# Variants of a minibinder against response regulator protein VraR

Target sequence: MIRILLADDHAIVRAGLRALLDSGAARADYDIEVVGEVATADEAVAFCATTPVDLVLMDLRFGPGKSGADATAAVRALPNPPNVLVVTNYDTDADILGAIEAGAVGYILKDTPPSELLAAVQSAAAGESVLSPSVASKLMTRVRKPDTTLSPREIEVLRLVADGLSNRDIGRQLFLSETTVKSHLVHIYAKLGVKSRTSAVARAREHGAI

Starting binder sequence: SITFKELLMQLVNLLFLQKKVDLYDEMDEEYPRLKAEAERRHSEIYATFKAFVEESIRKGNAGVYKFKNN

Modelled complex:
Amino acid sequence: MIRILLADDHAIVRAGLRALLDSGAARADYDIEVVGEVATADEAVAFCATTPVDLVLMDLRFGPGKSGADATAAVRALPNPPNVLVVTNYDTDADILGAIEAGAVGYILKDTPPSELLAAVQSAAAGESVLSPSVASKLMTRVRKPDTTLSPREIEVLRLVADGLSNRDIGRQLFLSETTVKSHLVHIYAKLGVKSRTSAVARAREHGAI
Amino acid sequence: SITFKELLMQLVNLLFLQKKVDLYDEMDEEYPRLKAEAERRHSEIYATFKAFVEESIRKGNAGVYKFKNN
């Protein structure tokens, strides 16, 4: 018996998942039972703290408040915790990496065909990792081409450049040596794909970074 | 041999450490060596990840990739 909690803030999504998991094929082939449904991250944690659950089907975004990644981390910190399978429409690098860091055993998109979703649920309940192919492809691409997003520190430096400060003045304001400021600028130029201060400011404004 | 879950955690840790190194790299004489080591680690993680995916496909799990963690 695989005891499943459905955690998603959309009632129609939960109803669709319940219908799939309550089907005669699902119960006959995989011995699955939905033991609860919750609509918030806090409810997911509270349910798992007081009720035996083997697998949580966790959405990542519950509207305002704590995310599904926050809930995943909290659930995984419980004594004898359930496995967590992320089932979601969201596939940004931050969403995927955040779920993995939080301890999710898998990451499946909601458009997964029903038969594949059932098999993934069984595998995740057994502690196997499961990924939609598009999620795996994004992770492999990210490994080959590291993130070029400007860091908070790099944005801070670039804003002062845009304000017209010299490298020396930037260093004084940020408590950095002039050499360190120059090093930050080299990395900023590389991330933006530019070769000058003027181009860096123009490119960053174009993309909304400053 | 590592599990897929362990591989994914190594990836997260490496990417986090790379961002910290990039933020604070200086005229340090060790920088070329540290950068080359980071690139080697990325290549190793990528090759291992690819091998896990290819094995899942070979086992007929092409619709959803499945990886044992035992």

All structures and binding outcomes described here are computed rather than measured.

## 1. L15V

The predicted affinity of the L15V variant comes out far ahead of the starting design's. In the binder's first helix, L15 lies against target L97 and R142, whereas valine keeps only L97 in this model. Its shape may suit the site better, but the contacts alone do not explain so large a gain. L15V is carried forward.

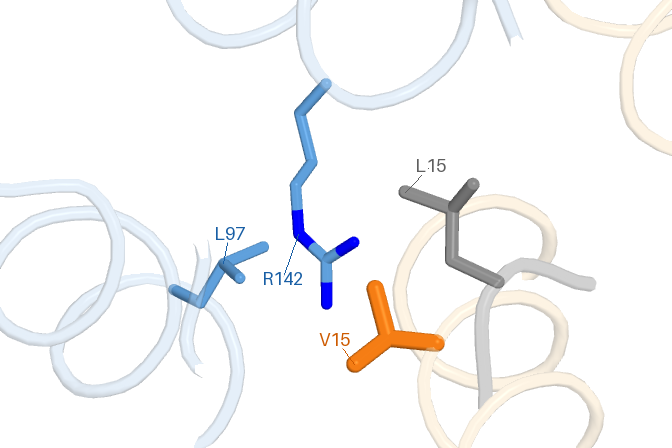
L15V beside target L97 and R142, with the old side chain gray, the new one orange and target residues blue. These views use one predicted model apiece and draw its polar contacts as dashes; the text counts only contacts that most of the models share.

## 2. F16K

For this binder, F16K is predicted to help binding. The first-helix phenylalanine rests against target E101, and lysine forms a salt bridge with it. A positive charge probably suits this carboxylate better than an aromatic ring does. F16K joins the running best.

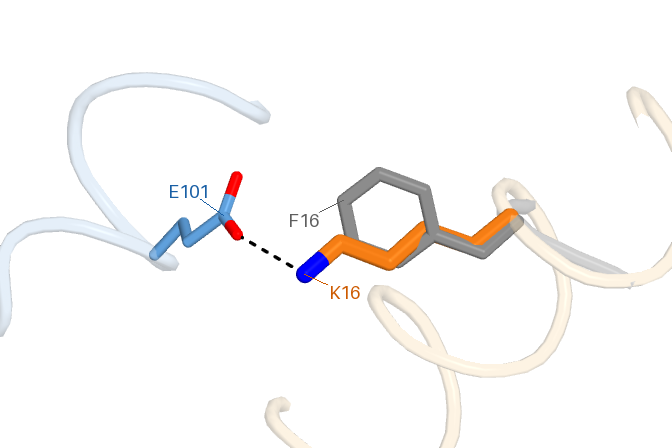
F16K beside target E101, with the old binder laid onto the new pose.

## 3. K68I

With K68I in place, the binder is expected to underperform the running best. K68, in the loop after the binder's strand, forms a salt bridge with target E128, which isoleucine only grazes. The lost charge pair is the likely cost, and K68 stays.

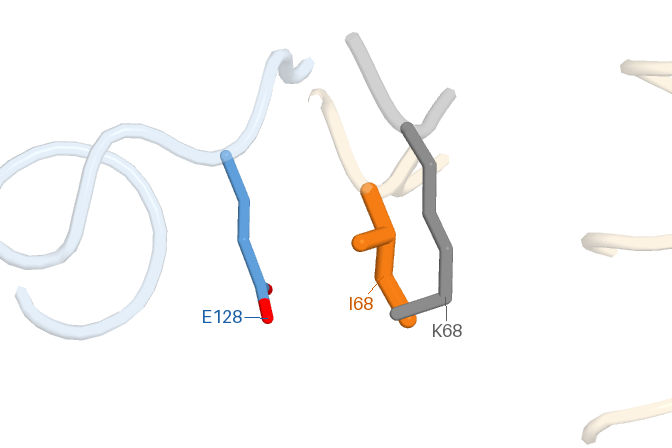
K68I beside target E128.

## 4. Y65I

For Y65I, predicted binding is sharply down. This strand position keeps its backbone hydrogen bond to target L131 and its contact with P133, but isoleucine no longer reaches A136. Binder V64 gains contacts with target E116, A120 and V130, which apparently cannot replace the coverage of the ring. Y65 is retained.

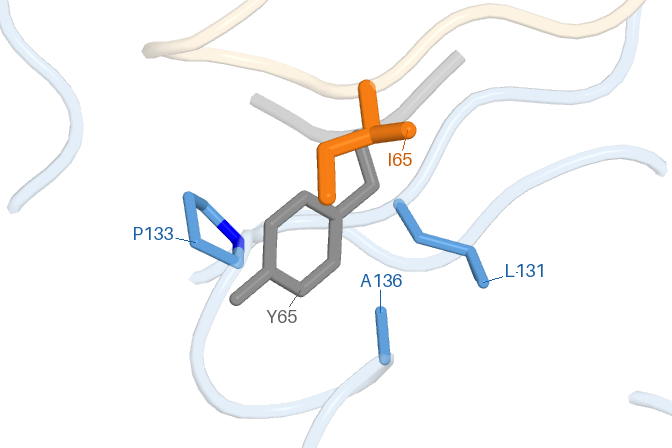
Y65I with target L131, P133 and A136.

## 5. L11R, K35E and E39P

Incorporating L11R, K35E and E39P is predicted to reduce affinity greatly. In the first helix, R11 keeps target V143 but trades leucine's nonpolar contact with L139 for a hydrogen bond to its backbone. In the second, position 35 still meets target H187, while position 39 loses target P146. Binder V15 and P32 also lose target R142 and S183, respectively.

A charge in a hydrophobic patch or a proline within a helix could each be responsible, but their effects are not separated. None of the mutations is kept.

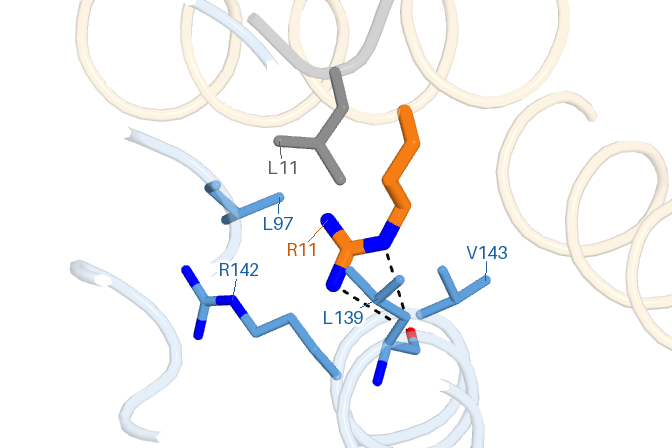
L11R with target L97, L139, R142 and V143.

## 6. L8Y

Carrying L8Y, the binder is predicted to be far weaker than the running best. Both side chains contact target I100 from the first helix, but binder V15 loses target R142. The larger, more polar tyrosine may disturb the seating of the helix, although the contacts change little for such a drop. L8 stays.

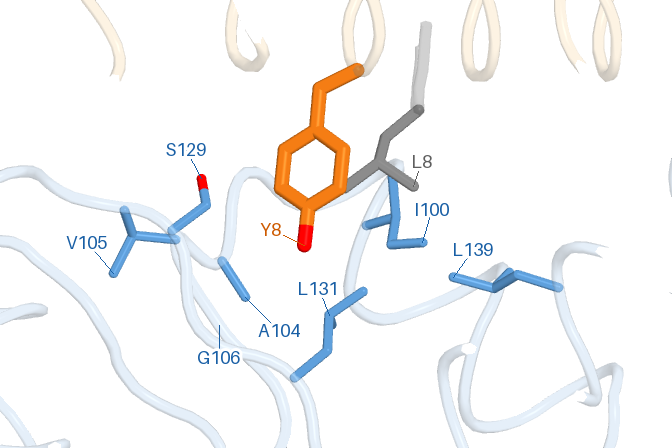
L8Y with target I100 and surrounding residues, including V105, L131 and L139.

## 7. P32L

The computed affinity of the P32L variant comes out behind that of the running best. Leucine keeps this second-helix position against target S183 and adds H187, while binder H42 gains target R144. These added contacts do not explain the decline, and P32 is retained.

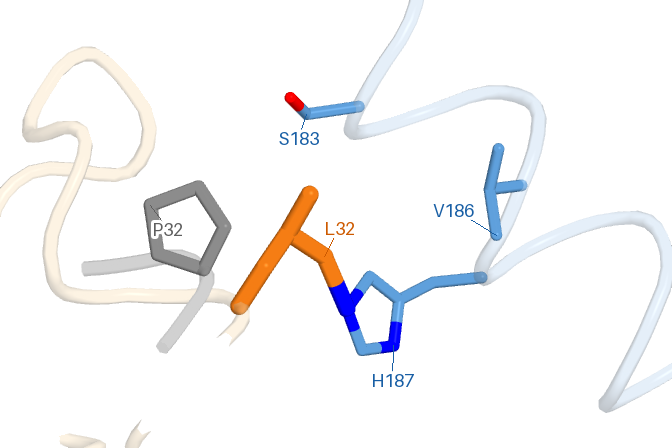
P32L with target S183, V186 and H187.

## 8. D22S, E26H and H42S

Together, D22S, E26H and H42S help predicted binding. In the first helix, D22 has no stable partner, whereas S22 sits against target D147, hydrogen-bonds to the T149 backbone and uses its own backbone to bond with K191. In the following loop, E26 only brushes target H184, but H26 lies against S183, H184 and H187 and hydrogen-bonds to S183. In the second helix, S42 preserves histidine's hydrogen bond to the target V143 backbone while giving up packing against V143 and P146.

Elsewhere, binder Q18 gains hydrogen bonds to target R142 and the V143 backbone, and binder K19 meets target D147. Binder P32 and K35 release target S183 and H187. Removing a negative charge near D147 may let this region settle closer, though no single mutation can be credited. All three are carried forward.

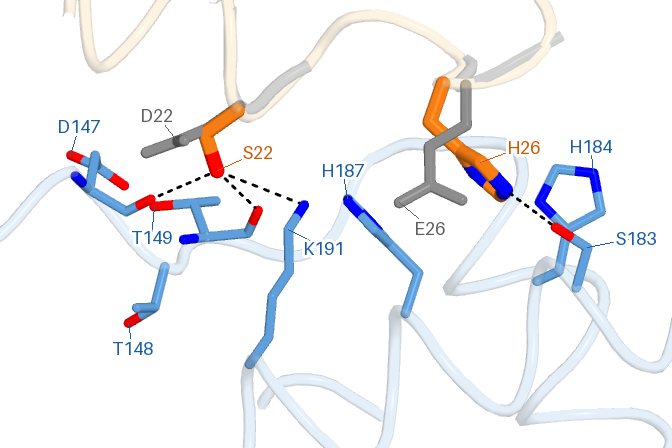
E26H and D22S with target D147, T149, S183, H184, H187 and K191, with the old binder laid onto the new pose.

## 9. K66H

With K66H in place, the binder is predicted to match the running best. Both residues lie against target A119 and V130 from the strand. Histidine adds a hydrogen bond to target S123 with no evident benefit, perhaps because it replaces bonds to water. K66 stays.

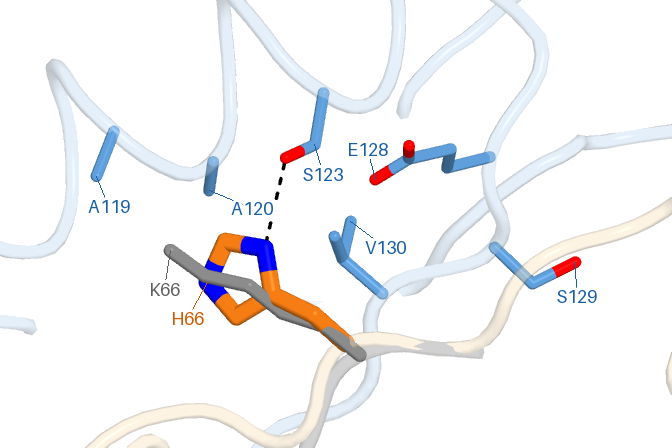
K66H with target A119, S123 and V130.

## 10. F67Q

The prediction for F67Q is that binding goes down. Glutamine maintains the strand's backbone hydrogen bond to target S129 but loses the ring's packing against S129 and L131. This suggests that nonpolar coverage contributes beyond strand pairing, and F67 is retained.

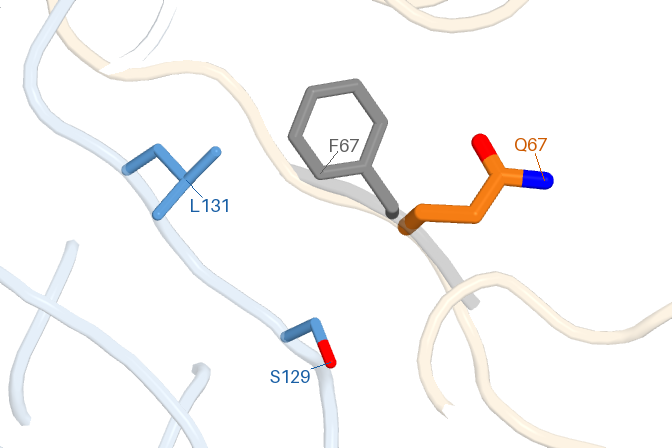
F67Q with target S129 and L131.

## 11. D25E, F49I and V64F

Incorporating D25E, F49I and V64F is expected to reduce affinity sharply. In the second helix, F49 spans target L131, A136, L139 and M140, of which isoleucine reaches only M140. The loop positions, previously in glancing contact, engage more closely: E25 meets target H187, and F64 covers target E116, A119, A120 and V130. However, binder K19 loses target T149, and binder S22 loses target D147 and K191.

Loss of the F49 ring is a plausible cause, but this variant does not isolate it. The running best is unchanged.

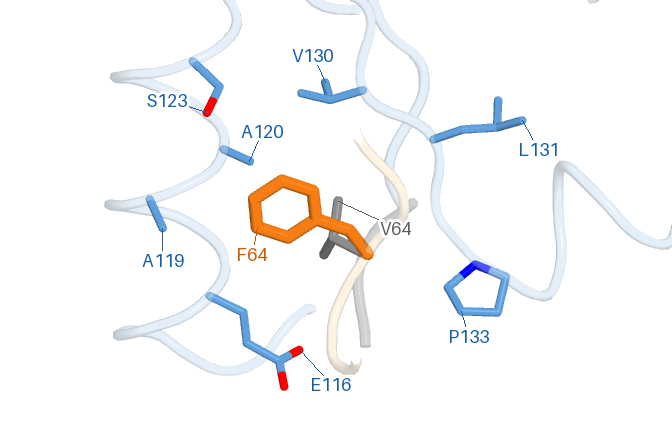
V64F with target E116, A119, A120 and V130.

## 12. V15M

Carrying V15M, the binder has about the same modelled affinity as the running best. Methionine keeps target L97 and R142 and adds V143. Along the same helix, Q18 gains a hydrogen bond to the target K145 backbone, while V12 loses target I100. Since a long, flexible side chain is tolerated, valine's advantage over leucine may reflect shape more than size. V15 stays.

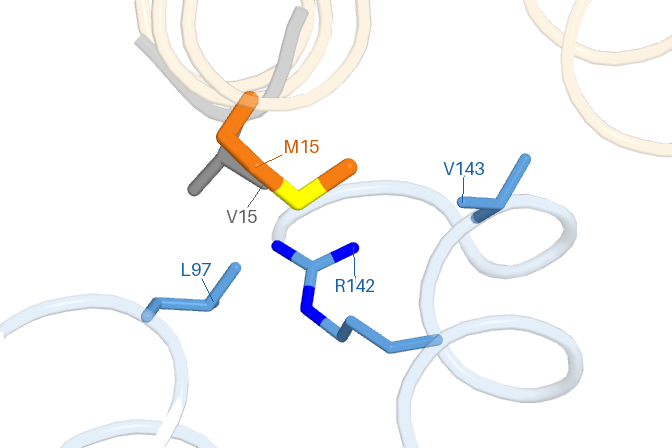
V15M with target L97, R142 and V143.

## 13. G63L

The predicted affinity of the G63L variant comes out even with the running best. The loop glycine skims target E116 and P133, and leucine rests against E116. A nonpolar group probably gains little beside this acidic residue. G63 is retained.

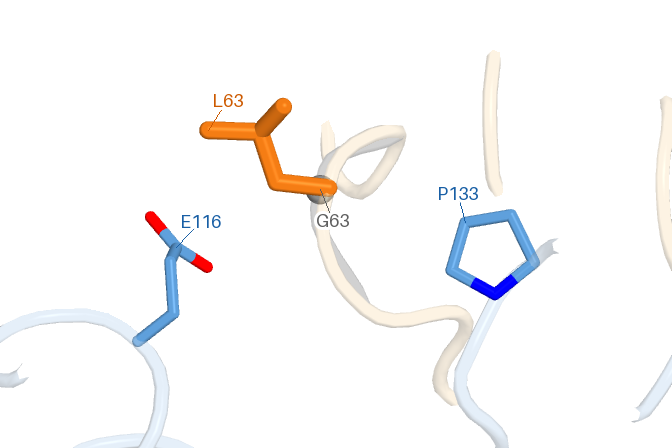
G63L with target E116 and P133.

## 14. V15Y, G63Y and N69H

For this binder, V15Y, G63Y and N69H together hinder predicted binding. Y15 keeps target L97 and R142, Y63 meets target E116, and binder V64 gains target V130. In the terminal loop, H69 preserves asparagine's hydrogen bond to the target G127 backbone but loses the bond to S129. That loss or the bulk of the tyrosines could account for the result. None of the mutations is kept.

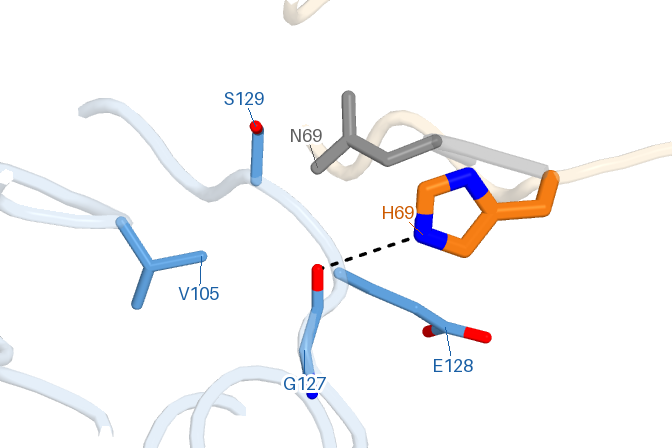
N69H with target V105, G127, E128 and S129.

## 15. F49K

With F49K in place, the binder is predicted to fall far short of the running best. No reliable bound structure emerges, so lysine's contacts cannot be assigned. A charged side chain is presumably ill suited to the hydrophobic patch that F49 covers, formed by target L131, A136, L139 and M140. F49 stays.

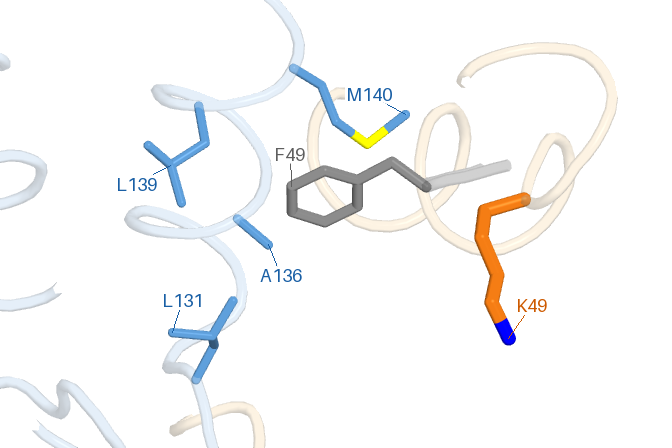
F49K with target L131, A136, L139 and M140, with the variant laid onto the earlier design's pose.

## 16. H26F

For H26F, computed binding is flat. Phenylalanine keeps the loop against target S183, H184 and H187 without histidine's hydrogen bond to S183, suggesting that ring packing matters more here than that bond. H26 is retained.

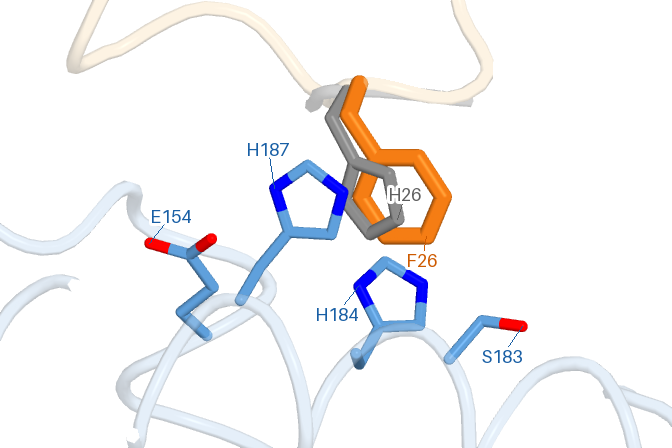
H26F with target S183, H184 and H187.

## The overall best design and what the predictions favor

The best design carries L15V, F16K, D22S, E26H and H42S, and is predicted to bind far better than the start.

Final binder sequence: SITFKELLMQLVNLVKLQKKVSLYDHMDEEYPRLKAEAERRSSEIYATFKAFVEESIRKGNAGVYKFKNN

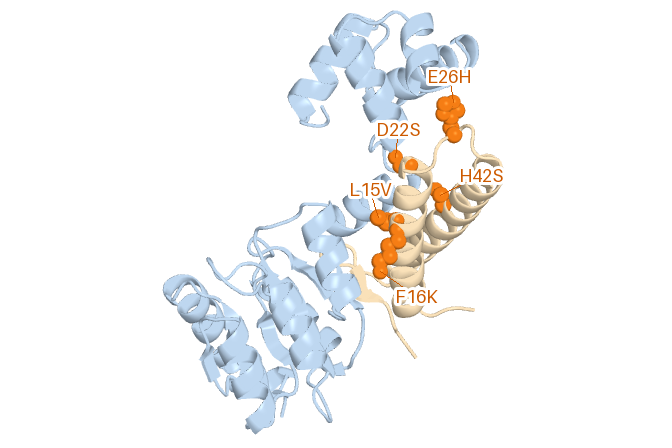
The final complex, with the target pale blue, the binder pale orange and side chains that differ from the start as orange spheres.

The predictions favor aromatic side chains at binder positions 49, 65 and 67, covering the largely hydrophobic target surface around L131, P133, A136, L139 and M140, while the binder's strand pairs with target S129 and L131. In the first helix, they favor leucine at 8, valine or methionine at 15 and, less certainly, leucine at 11. Lysines at 16 and 68 complement target E101 and E128. Binder S22, H26 and S42 are favored as a set, and phenylalanine serves equally at 26.

The predictions disfavor lysine at binder position 49, loss of the ring at 65 or 67, tyrosine at 8, leucine at 15 or 32, and nonpolar residues in place of the salt-bridging lysines. Added contacts alone, as at positions 63 and 66, bring no expected gain in affinity.